Look first at a proline. It sits on a helix of the target, a sigma-70-like protein from the Terrabacteria group, and several of the binder's large side chains crowd around it. The sequence shown may be only one domain of the protein. The binder is a nanobody. All the structures and outcomes here are computed, and none has been measured.

The target reads: MLDEAERRYRSGEILRLIAGDLGVSRQRLAERLRDRGVRLRGEQPSPEQVLEMCRRYEQGESLARVGAKVGFNASTVRTNLLRAGVALRDPHGRER
The starting binder reads: QVQLVETGGGLVQPGGSLRLSCAASGFTISKHFMGWARQVPGKGLEWVSYIFPGGYIDYQDSVKGRFTISRDNAKSTVYLQMNSLKPEDTAVYYCATALYDPSSGISLFSWGQGTQVTVSS

Predicted structure:
Amino acid sequence: MLDEAERRYRSGEILRLIAGDLGVSRQRLAERLRDRGVRLRGEQPSPEQVLEMCRRYEQGESLARVGAKVGFNASTVRTNLLRAGVALRDPHGRER
Amino acid sequence: QVQLVETGGGLVQPGGSLRLSCAASGFTISKHFMGWARQVPGKGLEWVSYIFPGGYIDYQDSVKGRFTISRDNAKSTVYLQMNSLKPEDTAVYYCATALYDPSSGISLFSWGQGTQVTVSS
Repeated sequence: MLDEAERRYRSGEILRLIAGDLGVSRQRLAERLRDRGVRLRGEQPSPEQVLEMCRRYEQGESLARVGAKVGFNASTVRTNLLRAGVALRDPHGRER
Repeated sequence: QVQLVETGGGLVQPGGSLRLSCAASGFTISKHFMGWARQVPGKGLEWVSYIFPGGYIDYQDSVKGRFTISRDNAKSTVYLQMNSLKPEDTAVYYCATALYDPSSGISLFSWGQGTQVTVSS
């Protein structure tokens, strides 16, 4: 059961669909997959990941570059930097 | 020197409540990540709840609606109010902060020594 769910998830199926087929909540399936070492797509960054985003951004990396390094898209990085209290740079500020 | 001292743990029956306190010194708590993590027997360390300087608060799904993190900046203290406690909440609870050193560019977690919470016998 979990082996098949992991295979389906890694193949690109969305977690809610797999959980629905198994008759469990998305949250419960997510917990089981995380326990098996599976990194979930769209999962909220951990505190460690948010702090690393802050560190890289404040050292001058772009949102896109930070995202590439930490494993999240730029919009997720932006959202979490704001939540962490980091002031975002003007799009042209570093080039001026 | 940064210090974090947890208090408020103890033995409590299922359905009971506890309030953990984390007394902090050596830094301004409102300017730093503050969080609670726990070591459940047989599992690794896991985040329970945390608050970032921007005011963002999050909770582990299993404690949402039962636990509340807060801080009192005047007392340099972070709290975890734990209600409707369950046996699976049994763990050593640790307070943590993350300090970013601009001169080195390194973020470091500092941890307290932990306080034991035991739910039921």

Numbering runs straight along each chain. The proline is the target's P47. In the starting model, the binder's F33, W47 and Y50 all rest against it, and W47 also hydrogen-bonds to the target's E48. Binder F109 covers target E48 and L51, A98 touches L51, and Y100 lies on R55. At the other end, binder F52 sits on target V50 and A84, while Y56 lies on R83. The site is a greasy strip with charged residues, E48, R55, E58 and R83, around it. Each candidate below is compared with the running best, which at first is this starting design.

## Candidate 1: positions 50 and 105

The mutations are Y50->L + G105->T. The candidate comes out far behind in the prediction, so the start remains the running best. Y50 rests on target P47, and G105 only brushes R55 and Q59. With both changed, the model no longer settles on a clear placement. Leucine lacks tyrosine's aromatic ring, which may matter against a proline, but the pair can't be separated.

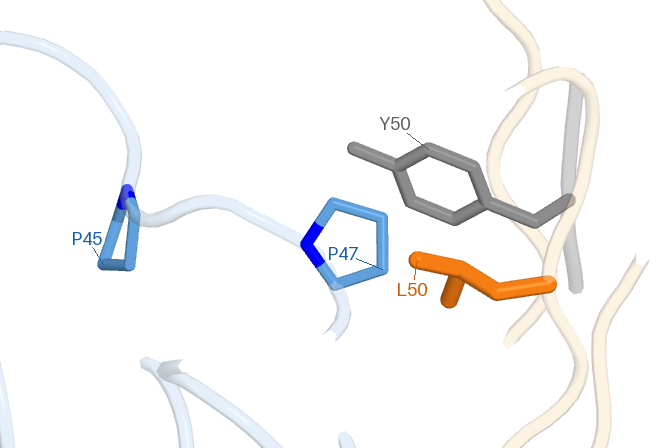
Y50->L beside target P45 and P47, with the old side chain in gray, the new one in orange and the target's residues in blue. Here and below, any dashes link polar atoms that lie close in one sampled model; the text counts only contacts that most of the models share.

## Candidate 2: positions 52, 107 and 109

Here we have F52->M + S107->F + F109->L. It comes out behind in the prediction and is not carried forward. Before the change, F52 covers target V50 and A84, F109 covers E48 and L51, and S107 has only glancing contact with L51 and R55. Afterwards no contact can be read with confidence. Two aromatic rings leave the greasy strip at once, a plausible cost, though which mutation matters most stays open.

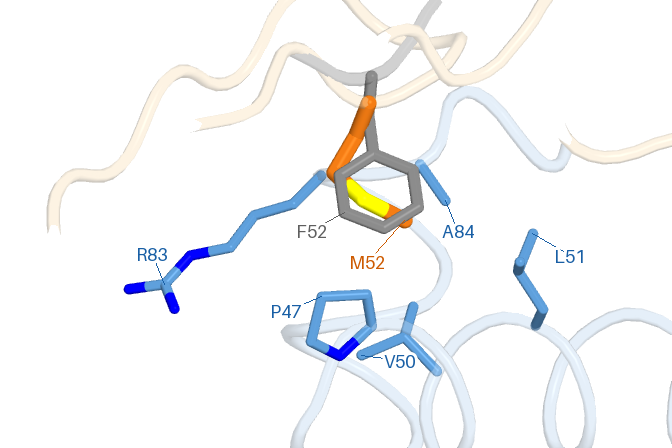
F52->M near target V50, R83 and A84, laid onto the earlier design's pose.

## Candidate 3: position 98

One mutation, A98->M, and the candidate comes out ahead in the prediction. It becomes the running best. Alanine touches only target L51; methionine reaches P47, V50 and L51. The likely reason is size: a longer greasy side chain covers more of a greasy surface. The whole pose shifts too, and Y100 loses its contact with R55.

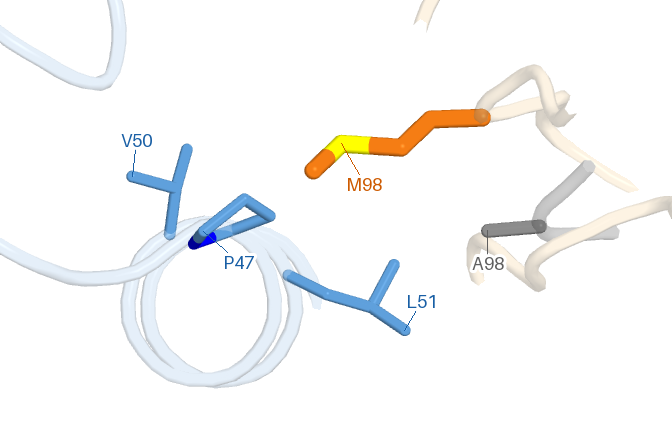
A98->M against target P47, V50 and L51.

## Candidate 4: positions 100 and 107

Next, Y100->R + S107->Y. This pair comes out ahead in the prediction and is the new running best. Y100 had been left merely grazing target E58; R100 forms a salt bridge with it, as opposite charges should allow. S107 had hydrogen bonds to E58 and, through its backbone, to R55 and E58. Y107 keeps the backbone bond to R55 and now lies across L51, C54, R55 and E58. M98 gives up P47 in exchange. The two mutations share the credit.

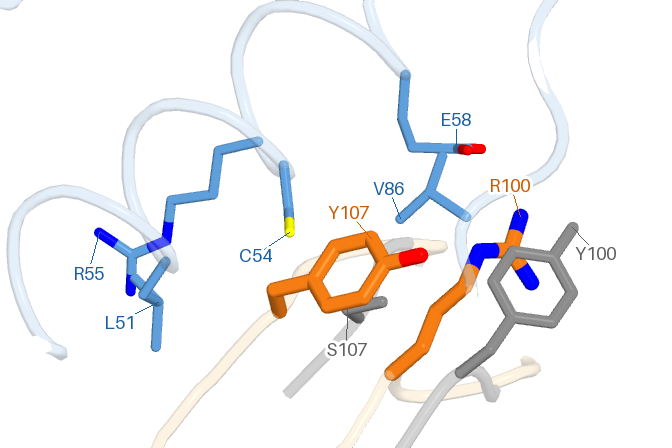
Y100->R + S107->Y among target L51, C54, R55 and E58.

## Candidate 5: positions 56, 100 and 107

Now Y56->E + R100->P + Y107->A, which comes out far behind in the prediction. The running best stands. The residues being replaced are Y56 on target R83, R100 paired with E58, and Y107 spread over L51, C54, R55 and E58. None of the replacements has a dependable modelled contact. Proline carries no charge to offer E58, which may be part of the loss, but three changes at once hide their separate shares.

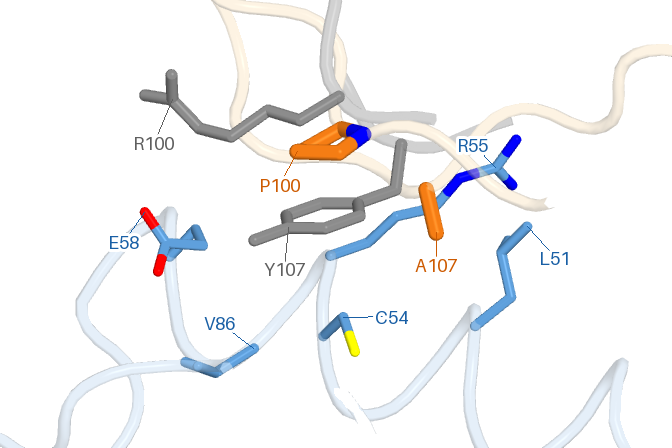
R100->P + Y107->A near target C54, R55 and E58, laid onto the earlier design's pose.

## Candidate 6: positions 52, 108 and 109

The mutations are F52->I + L108->I + F109->L, and the candidate comes out far behind in the prediction. It is set aside. F52 had been covering target V50, R83 and A84, and F109 had been covering P47, E48 and L51; L108 only skims L51 and R55. The new placement is too uncertain to interpret. Again two aromatic rings become smaller aliphatic side chains, which probably cover less, though the three effects remain tangled.

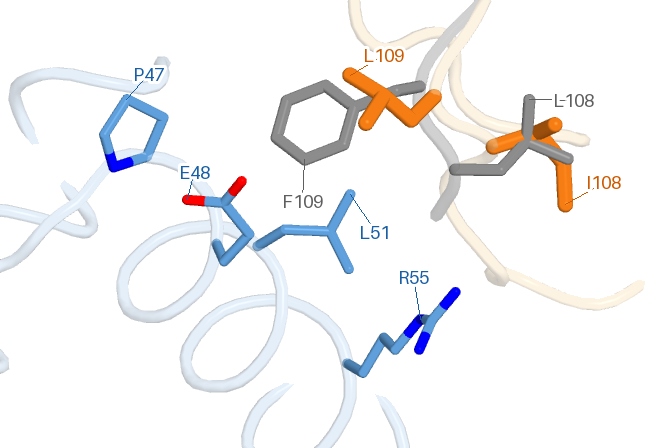
L108->I + F109->L near target P47, E48 and L51, laid onto the earlier design's pose.

## Candidate 7: positions 33 and 109

Consider F33->Y + F109->V. In the prediction it comes out far behind, and the running best is unchanged. F33 sits on target P47, and F109 on P47, E48 and L51. After the swap, neither position has a trustworthy contact. Valine is much smaller than phenylalanine and may leave that surface partly bare. F33->Y is the gentler change on paper, but nothing here tests it alone.

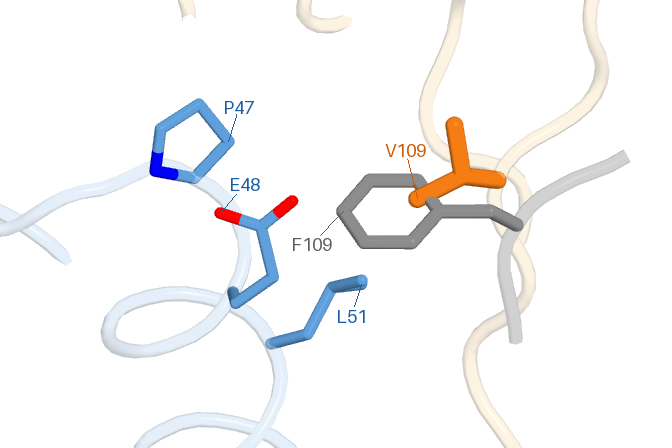
F109->V facing target P47, E48 and L51.

## Candidate 8: position 107

A single mutation, Y107->K, comes out far behind in the prediction, so Y107 stays. That tyrosine lies over target L51, C54, R55 and E58, with a backbone hydrogen bond to R55. With lysine, the model can't place the binder reliably. Lysine has no aromatic ring, and its positive charge would sit in the neighborhood of R55, a plausible mismatch despite E58 being close. This time the loss belongs to one position.

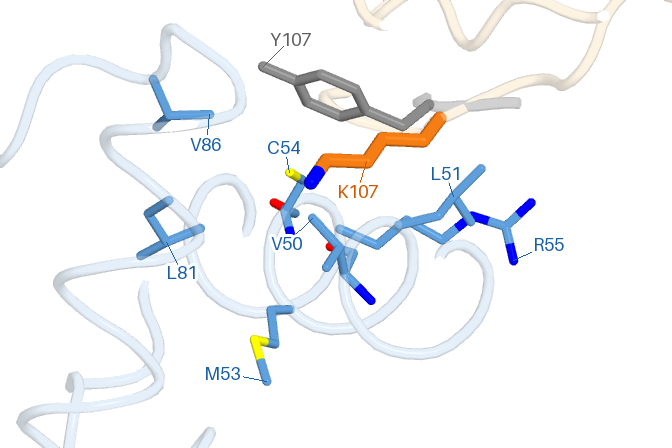
Y107->K near target L51, C54 and R55, laid onto the earlier design's pose.

## Candidate 9: positions 56, 104 and 108

Three mutations arrive together: Y56->S + S104->E + L108->R. The candidate comes out ahead in the prediction and becomes the running best. Y56 had rested on target R83; S56 hydrogen-bonds to it instead, and the neighboring D58 gains a salt bridge to the same arginine. The smaller serine may simply leave D58 more room. M98 regains P47 and R100 adds L51, while Y107 loses its backbone bond to R55. E104 has no steady contact and R108 only brushes L51, so their contribution is unclear.

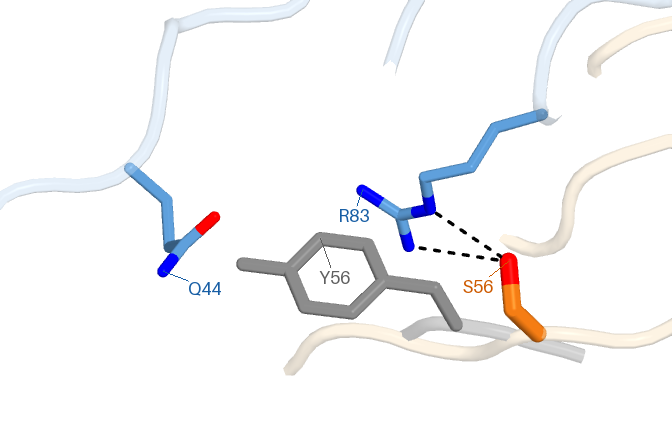
Y56->S beside target R83, with Q44 nearby.

## Candidate 10: positions 57 and 58

With I57->V + D58->N, the candidate comes out behind in the prediction. D58 is kept. Its salt bridge to target R83 becomes a hydrogen bond, as expected when a charged side chain turns neutral. V57 loses even the light touch I57 had on R83. Further off, M98 lets go of P47 and R100 of L51 and C54, though Y107 recovers its backbone bond to R55. The weaker pairing with R83 is a reasonable suspect, not a proven one.

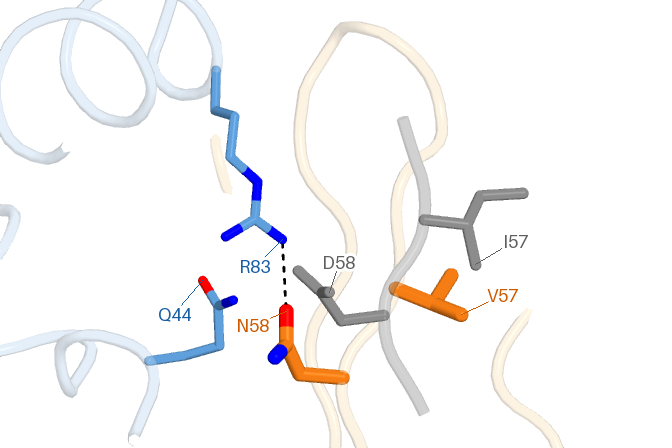
I57->V + D58->N near target R83 and Q44.

## Candidate 11: positions 50 and 100

The mutations are Y50->I + R100->L. This one comes out far behind in the prediction, and the running best holds. Y50 rests on target P47; R100 lies on L51 and C54 and pairs with E58. Once both are replaced, the modelled contacts can't be trusted. Leucine could still suit the greasy neighbors but can't answer E58's charge, a likely cost. Y50->I may add its own.

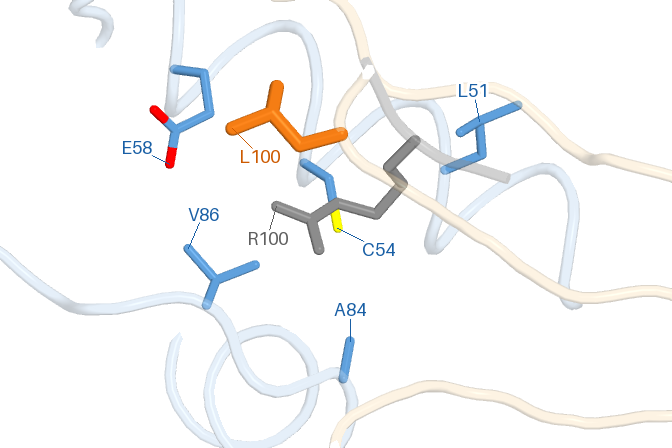
R100->L near target L51, C54 and E58.

## Candidate 12: positions 99 and 109

Take L99->V + F109->H, which comes out far behind in the prediction and goes no further. Position 99 changes little, grazing target L51 before and after. F109 covers P47, E48 and L51, whereas H109 holds none of them steadily. Histidine is more polar than phenylalanine, so it probably suits this greasy patch less well. Contacts also drop away elsewhere: W47 from E48, M98 from V50, and R100 from L51.

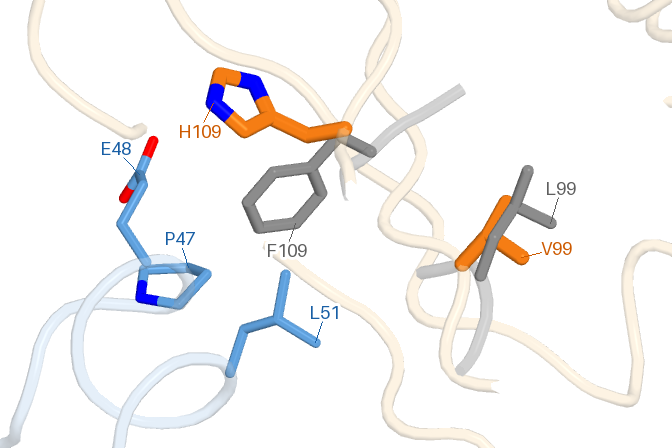
L99->V + F109->H near target P47, E48 and L51.

## Candidate 13: position 98

Position 98 returns alone, as M98->I. The candidate comes out far behind in the prediction, leaving methionine in place. M98 spans target P47, V50 and L51; for I98 the model offers no placement worth reading. Both side chains are greasy, so greasiness alone doesn't explain the gap. Isoleucine is shorter and branched, and may not reach as far.

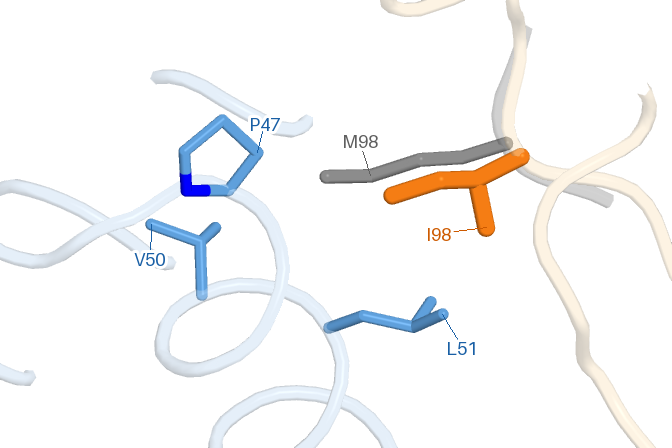
M98->I near target P47, V50 and L51, laid onto the earlier design's pose.

## Candidate 14: positions 52, 102 and 109

Now F52->N + P102->K + F109->Y, which comes out far behind in the prediction. Nothing is carried forward. F52 covers target V50, R83 and A84, P102 touches E58, and F109 covers P47, E48 and L51. The replacements give no firm contacts. Asparagine is small and polar where F52 meets V50 and A84, which may hurt. Lysine's charge ought to suit E58, yet the set as a whole still loses.

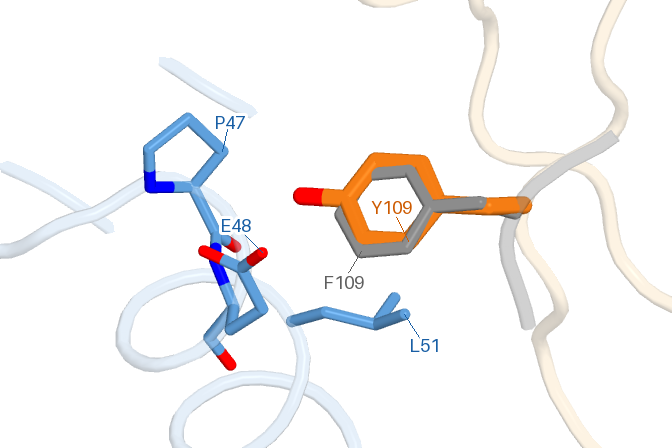
F109->Y near target P47, E48 and L51, laid onto the earlier design's pose.

## Candidate 15: position 100

R100->Y stands alone, and it comes out far behind in the prediction. The arginine stays. It lies on target L51 and C54 and pairs with E58; Y100 keeps no steady contact. Neutral tyrosine can't form that salt bridge, the simplest explanation for the loss. Y107 also drops its hydrogen bond to E58 and P102 its contact there, while Y107's backbone regains R55.

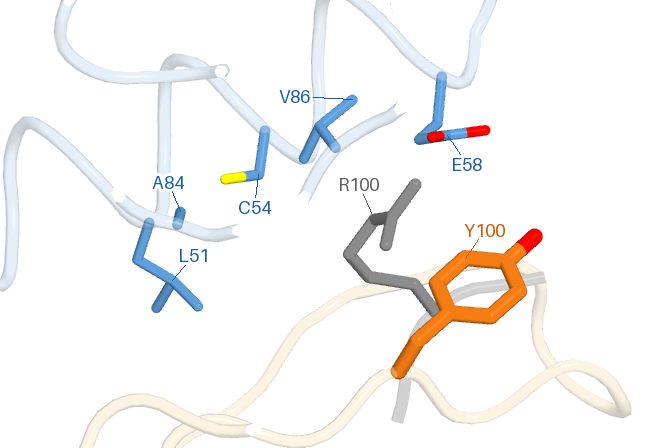
R100->Y near target L51, C54 and E58.

## Candidate 16: position 54

The mutation is G54->W, and the candidate comes out far behind in the prediction, so glycine is retained. G54 barely reaches target R83, while W54 lies against L82 and R83. That looks like a gain, but the pose moves: R100 leaves L51 and C54, and P102 leaves E58. The bulk of tryptophan may force the shift. Y107's regained backbone bond to R55 doesn't make up for it.

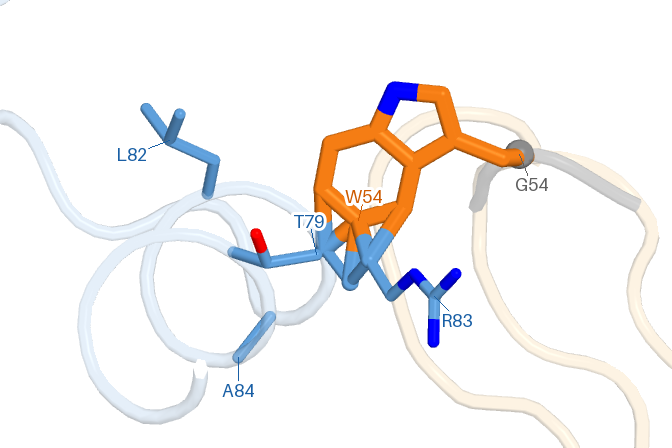
G54->W near target L82 and R83, with the old binder laid onto the new pose.

## The design that remains

The overall best is the running best from candidate 9. It carries A98->M, Y100->R, S107->Y, Y56->S, S104->E and L108->R, and comes out far ahead of the start in the prediction.

The final binder reads: QVQLVETGGGLVQPGGSLRLSCAASGFTISKHFMGWARQVPGKGLEWVSYIFPGGSIDYQDSVKGRFTISRDNAKSTVYLQMNSLKPEDTAVYYCATMLRDPSEGIYRFSWGQGTQVTVSS

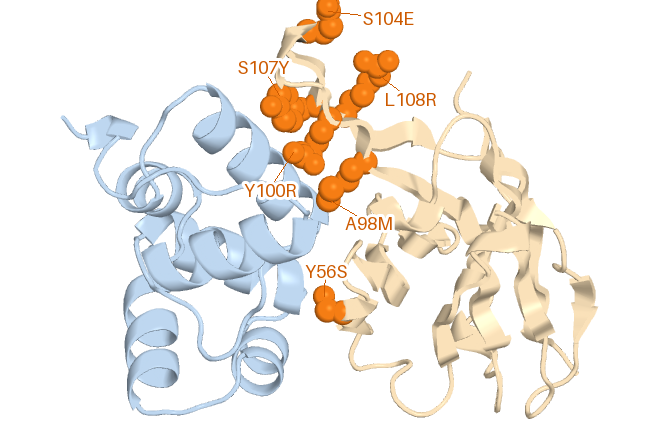
The whole final complex, with the target in pale blue, the binder in pale orange and the side chains that differ from the start as orange spheres.

## What this target wants from a binder

Around target P47, V50 and L51, the predictions favor large greasy side chains. Position 98 gives the clearest lesson: methionine beats both alanine and isoleucine, each in a single swap. At 109, leucine, valine, histidine and tyrosine all lose to phenylalanine, though always in company. Phenylalanine at 52 and tyrosine at 50 look worth keeping on similar, equally shared evidence. F33 has little evidence of its own, and W47 was never varied.

Near target E58, the predictions favor a positive charge at 100. Arginine arrived with Y107, but returning it to tyrosine alone is costly. Position 107 favors tyrosine, broad enough to lie across L51, C54, R55 and E58; lysine alone fails there in the prediction.

At target R83, a small serine at 56 beside an acidic D58 appears to suit the arginine, though both positions were tested only alongside other changes. Keep position 54 small. The value of E104 and R108 remains unknown.

What to avoid, then, is trimming the greasy side chains, removing the charge that faces E58, or adding bulk at 54, where a new local contact comes with losses elsewhere.